Side-chain replacements in a minibinder against a ComF family protein

A helix-borne tryptophan marked one side of the site on the target, a ComF family protein from Clostridium botulinum. The site also included a β-strand and a second helix bearing a tyrosine. All structures were computed, and every change in binding reflects a prediction for that variant, not a measurement.

Target sequence: ISLVSSVYYSGNVKELILKLKYKSEFISGKAFINYMMDTIDIHHIKFDIITYVPSSKKALKERGYNQGEYLAKLVAEKTNKKVVKVLEKSKKTKDQIGLTKNQRWENLKNSFKCVDINKIQGKNILLVDDVLTTGATTFYCSKEMILNGAKDVSILTVAKSTL

Starting sequence of the 93-residue binder: EAVVIYRRNLTLRDANGNEVEVDLQVERQLRRDDDDDDDDDLYDFVIRVTRRDPNGDNPIAITIYIAGAAYSEDEPEDKQDIARQIARELAEN

At the start, binder residues 63 to 67, in the fourth strand, paired backbone to backbone with target I155, T157 and A159. The binder's helix lay against target W105 and F139. Each design was made from, and compared with, the best sequence so far, called the template. Replacements always refer to the binder.

Q29E/E73S appeared detrimental to predicted binding. Binder Q29, in the second strand, had packed against target I42 and H43, while loop residue E73 only grazed target S161. A charge beside I42 may have been unwelcome, but the variant could not be placed reliably, so the cause stayed open.

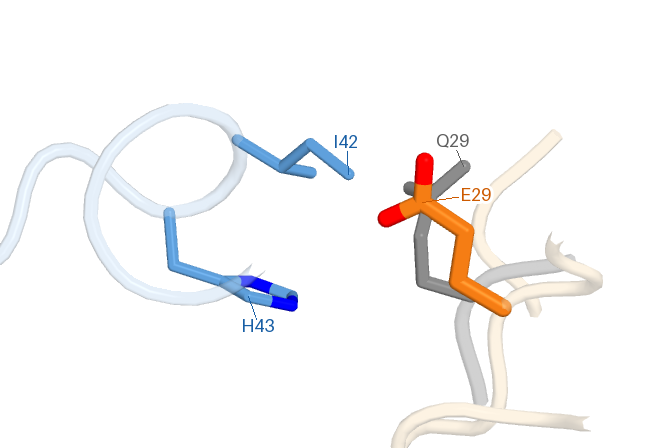
Q29E near target I42 and H43, with the old side chain gray, the new one orange and target residues blue. Each close-up shows one of several predicted models, with close polar atoms joined by dashes; a bond that most other predictions lack is treated as absent in the text.

A69Y/I86F left the binder's modelled hold on the target looser than the template's. Loop residue A69 had brushed target A159 and S161, and helix residue I86 had rested on target W105 and F139. Either new ring might have been too bulky, though no dependable pose emerged to show it.

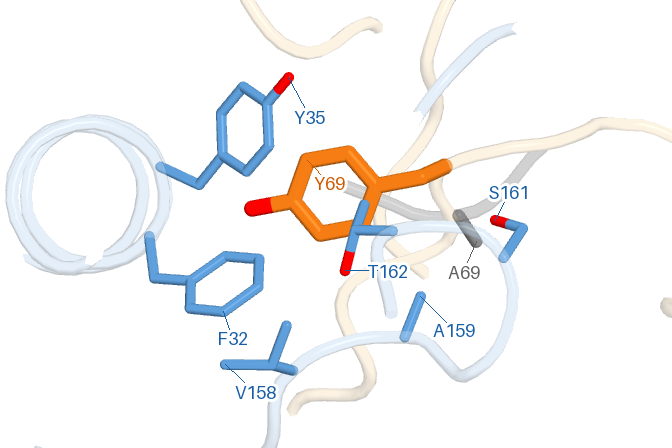
A69Y laid onto the earlier pose, near target Y35, A159 and S161.

In the I64M/A67L variant, predicted recognition of the target was far poorer. Both positions lay in the pairing strand, I64 against target L132 and I155, and A67 against target Y35 and T39. The pose became uncertain. Leucine plausibly needed more room than the alanine's methyl group had occupied.

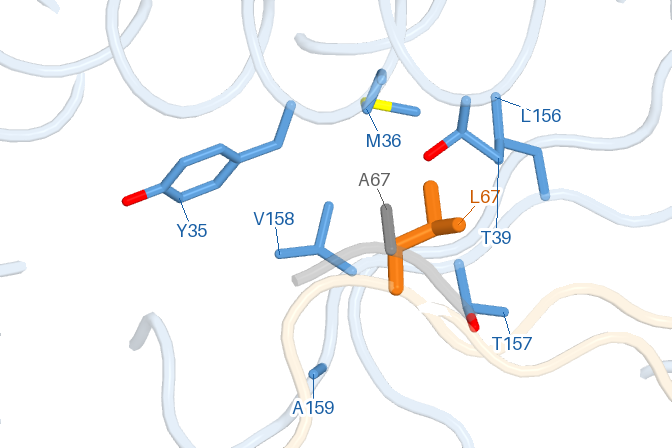
A67L laid onto the earlier pose, among target Y35, M36, T39 and T157.

N58E/I60N/A61T was predicted to reduce affinity. Binder N58 and I60, where a loop entered the fourth strand, had made no lasting target contact, and A61 only skimmed target D152. Those contacts did not explain the loss, and the new pose was unreliable.

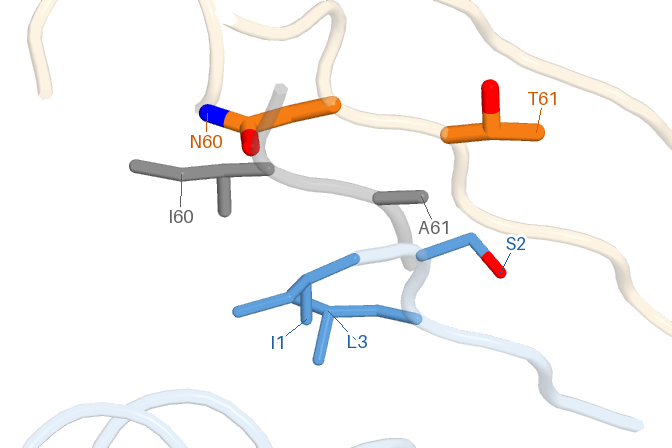
A61T and I60N, with target I1, S2 and L3.

A67N/E73F appeared strongly detrimental to computed binding, and no pose could be trusted. Asparagine put a larger, polar group where binder A67 had met target Y35 and T39. That seemed a likelier cause than the change at peripheral E73, although the two were not separated.

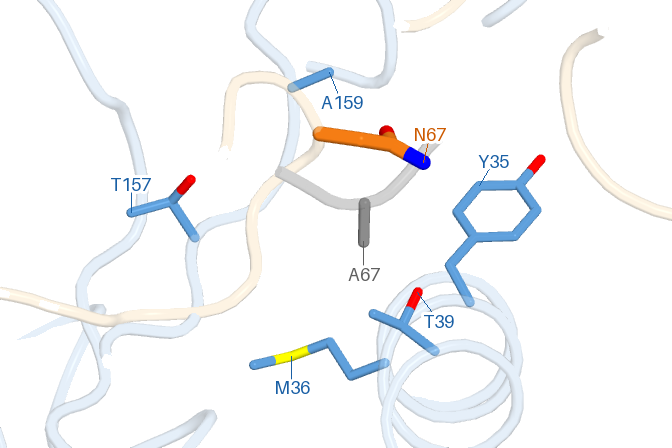
A67N laid onto the earlier pose, near target Y35, M36 and T39.

A61V/A70E/Q85R tightened the modelled hold and became the template. In the binder's helix, R85 kept the glutamine's packing on target W105 and added a hydrogen bond to target N102. Arginine can lie along an indole ring while its tip reaches a polar partner. Binder V61 made only glancing contacts, and position 70 lost its backbone hydrogen bond to target S161. R85 offered the clearest explanation, but was not tested alone.

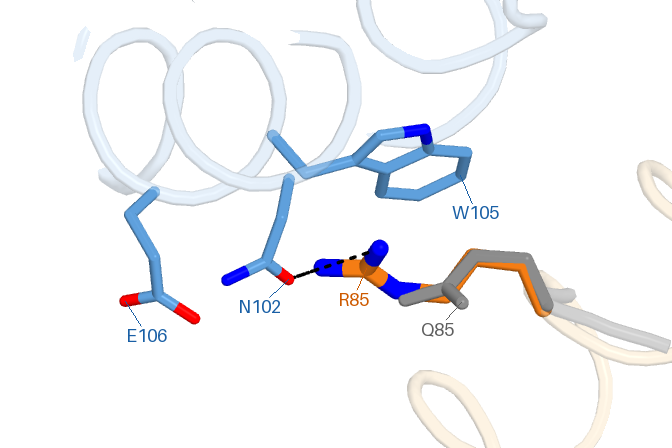
Q85R with target N102, W105 and E106.

With I64M/A69P, predicted recognition improved, and both replacements were carried forward. Binder M64 kept the isoleucine's contacts with target L132 and I155. P69 packed on target Y35 and T162, which alanine had not done, and proline rings often sit well against aromatics. The pose shifted, taking binder L42 off target Y35. This result also pointed to A67L as the likelier fault in I64M/A67L.

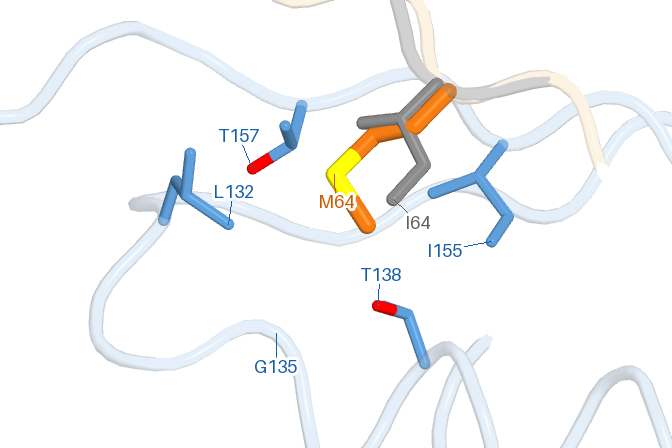
I64M among target L132, T138 and I155.

I66M/L90I was predicted to lower affinity relative to the new template. Strand residue I66 had packed on target L132, T157 and A159, and methionine retained only L132. In the helix, I90 scarcely reached target F139, on which leucine had rested. The pose moved, and binder M64 and I82 both left target L132, suggesting that this hydrophobic cluster depended on side-chain shape.

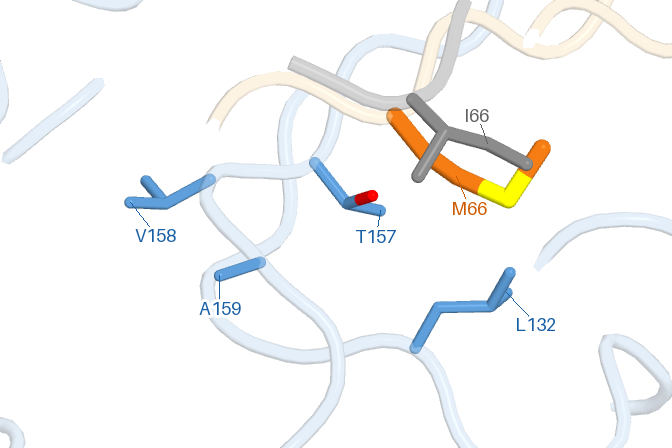
I66M near target L132, T157 and A159.

I66M/D81E appeared highly detrimental to predicted binding. Helix residue E81 formed a salt bridge with target K101, but M66 lost all the isoleucine's packing. In the shifted pose, binder R31 lost its salt bridge to target D38, and binder D44 left target T39. Both designs with M66 suggested that a β-branched residue suited this strand position better.

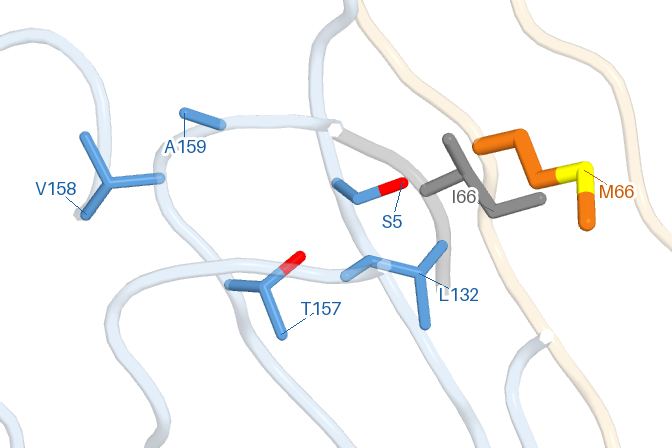
I66M with target S5, L132, T157 and A159.

V46Y/A67Y left the computed hold far looser, with no credible pose. Binder V46, in the third strand, had only brushed target H43, whereas A67 had fitted against target Y35, M36 and T39. A tyrosine there probably could not fit with the strands still paired.

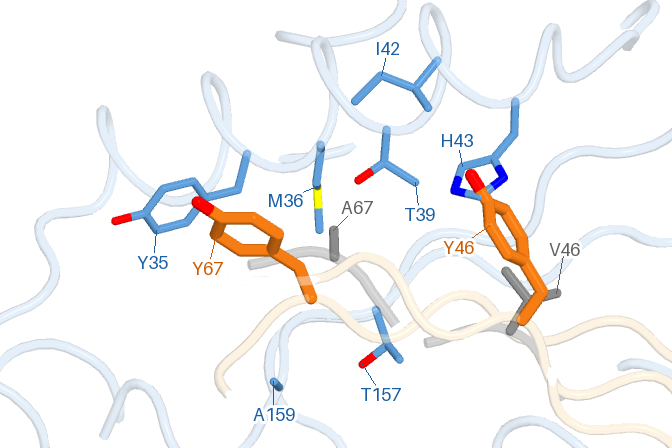
A67Y and V46Y laid onto the earlier pose, near target Y35, M36, T39 and H43.

In the Y65N/N93D variant, modelled recognition was much poorer. Strand residue Y65 had spanned target T39, H43, I45, S154 and L156. Asparagine kept the backbone pairing and hydrogen-bonded to the backbone of target I155, but packed only on I45 and L156. Terminal D93 gained a salt bridge to target K143, which apparently could not make up for the missing ring.

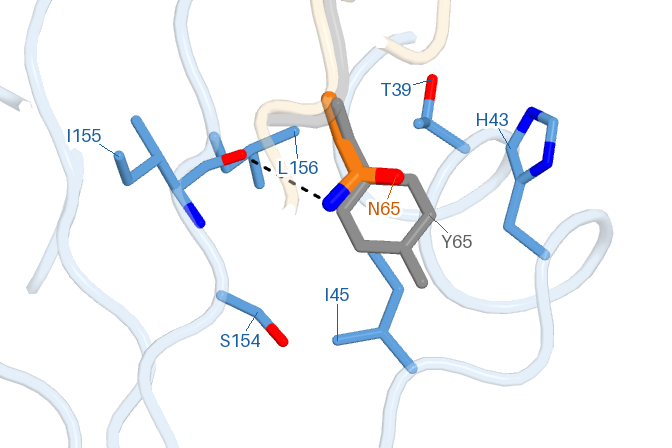
Y65N among target T39, H43, I45 and L156.

R32P/V61T was predicted to enhance affinity and became the template. Loop residue R32 had had no stable partner, whereas P32 packed on target I42. Binder T61, like valine, only skimmed target I146, D152 and V153. The contacts therefore pointed to the proline, though neither replacement was isolated.

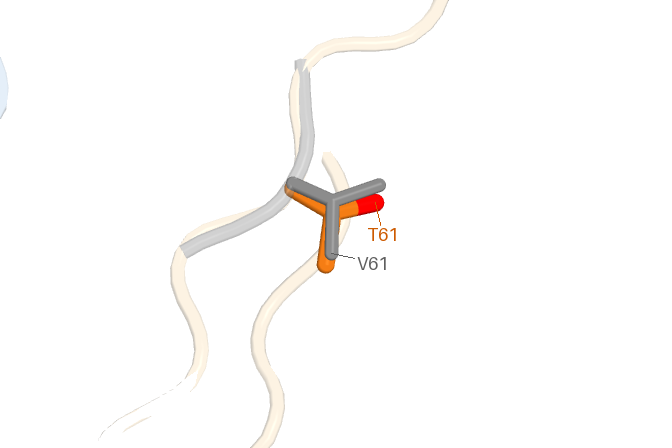
V61T, with no target residue near enough to be drawn.

G68L/P69A appeared very detrimental to computed binding. In the loop after the pairing strand, L68 reached target Y35, but A69 lost the proline's packing on that ring and its backbone hydrogen bond to target S161. Binder A67 also came off Y35. The loop may have needed glycine's backbone freedom, proline's shape, or both.

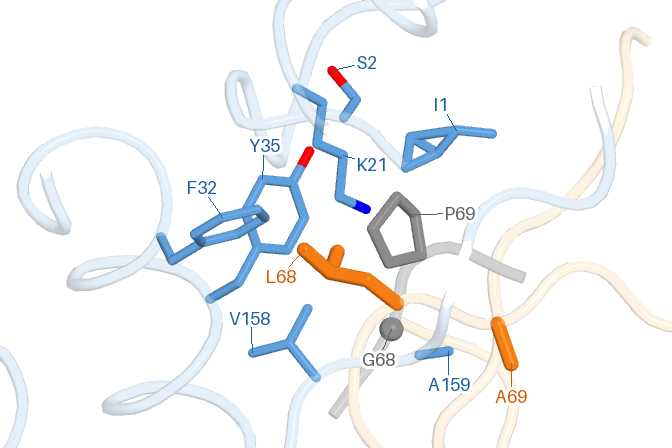
G68L and P69A near target Y35, V158 and A159, with the old binder laid onto the new pose.

V46Q/A67W greatly loosened the predicted hold. Binder W67 abandoned target T157 and A159, pairing instead with the backbone of target S6 and Y8 and packing on V7, Y9 and Y35. Binder Q46 lost valine's faint contact with target H43. The indole seemingly could not fit the original site, and the displaced binder lost the salt bridge from R31 to target D38.

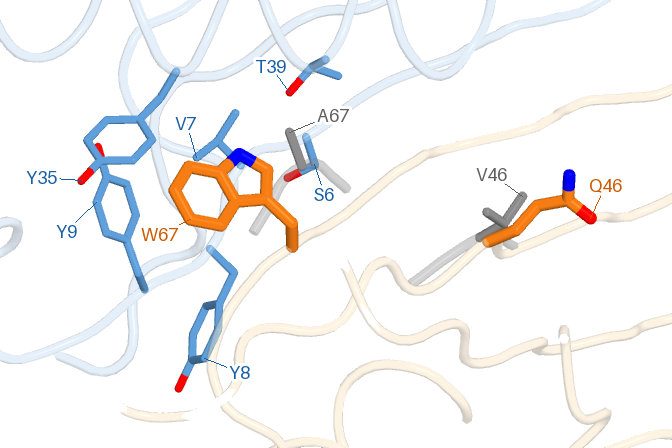
A67W and V46Q with target S6, V7, Y8, Y9 and Y35, the old binder laid onto the new pose.

For D44N/A67T, computed recognition was poorer than the template's. Binder T67 preserved the strand pairing, packed on target Y35 and M36, and hydrogen-bonded to target T39. In the third strand, N44 kept the aspartate's hydrogen bond to T39 but lost the one to target H43. Binder R31 also lost its bonds to target D38 and T39, so either replacement may have disturbed this polar network.

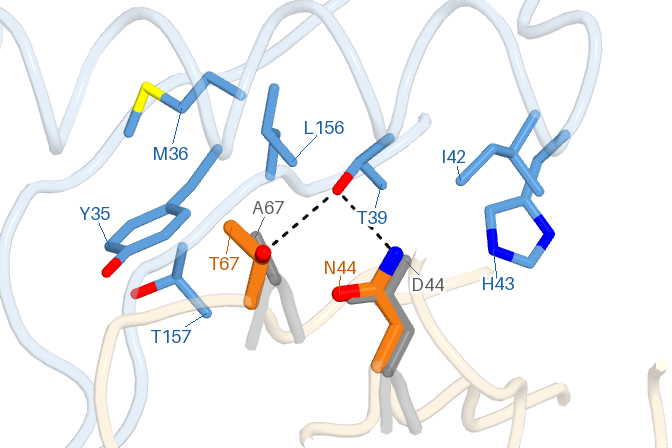
A67T and D44N near target Y35, M36, T39 and H43.

R31F/R85I was predicted to reduce affinity. Binder F31 still packed on target Y35, and I85 on target W105. However, R31 had also bonded to target D38 and T39, and R85 to target N102 and E106. Each aromatic had an acidic neighbour, which probably made arginine a better match than a purely hydrophobic residue.

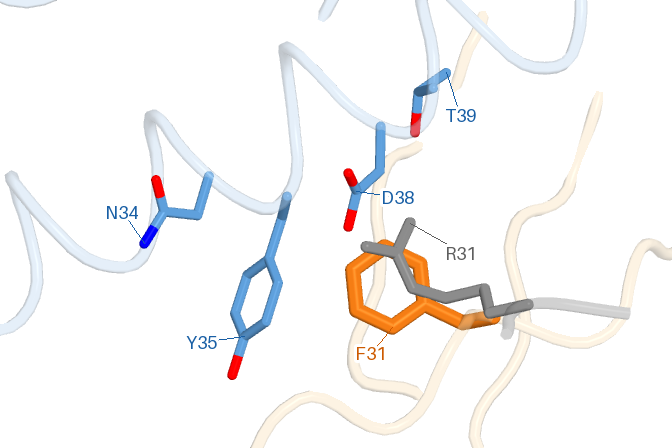
R31F with target N34, Y35, D38 and T39.

E70W/I82V appeared markedly detrimental to modelled binding. Loop position 70 exchanged packing on target A159 for packing on target K160, while helix residue V82 still met target T134, as isoleucine had. These modest changes did not explain so large a loss.

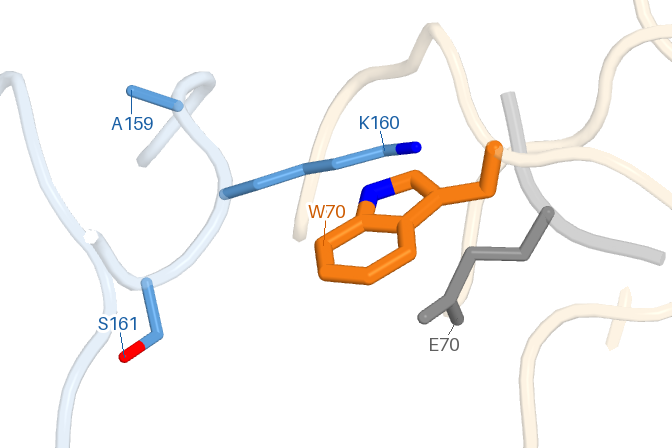
E70W near target A159, K160 and S161.

D39P/I86M made the predicted hold tighter and was kept. Binder loop position 39 had no steady target contact before or after, and M86 packed on target F139 as isoleucine had. Elsewhere, binder I62 gained packing on target S142 and binder T63 extended the strand pairing to target V153, although binder D34 approached the like-charged target D38. The benefit may have been indirect and could not be assigned to either replacement.

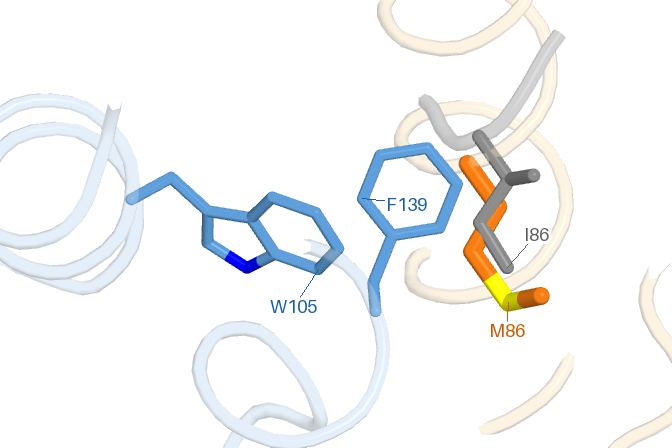
I86M beside target W105 and F139.

That design was the best overall, with a confidently modelled interface and predicted binding far better than the start. It carried R32P/D39P/A61T/I64M/A69P/A70E/Q85R/I86M.

Final sequence: EAVVIYRRNLTLRDANGNEVEVDLQVERQLRPDDDDDDPDDLYDFVIRVTRRDPNGDNPITITMYIAGPEYSEDEPEDKQDIARRMARELAEN

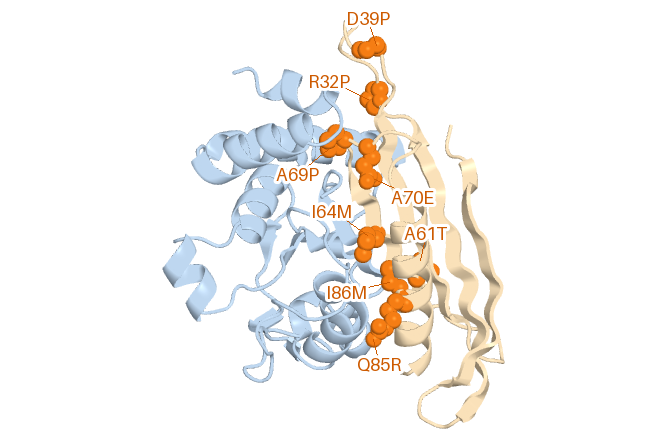
The final complex, target pale blue and binder pale orange, with side chains that differ from the start as orange spheres.

Taken together, the predictions favored a binder strand paired with target V153 to A159. Along it they favored methionine or isoleucine at 64 and isoleucine at 66 against target L132, tyrosine at 65 across target T39, H43 and I45, and alanine at 67. Glycine at 68 and proline at 69 suited the loop beside target Y35, and proline at 32 suited target I42. Around the edges they favored arginine at 31 and 85, each packing on an aromatic and reaching an acid, aspartate at 44 for target T39 and H43, and methionine at 86 with leucine at 90 on target F139.

Because replacements came in groups, these preferences remained inferences. The most consistent thing to avoid was anything larger than alanine at binder position 67. The predictions also disfavored designs with methionine at 66, without the ring at 65, or without both arginines, and a new peripheral salt bridge did not rescue lost central packing.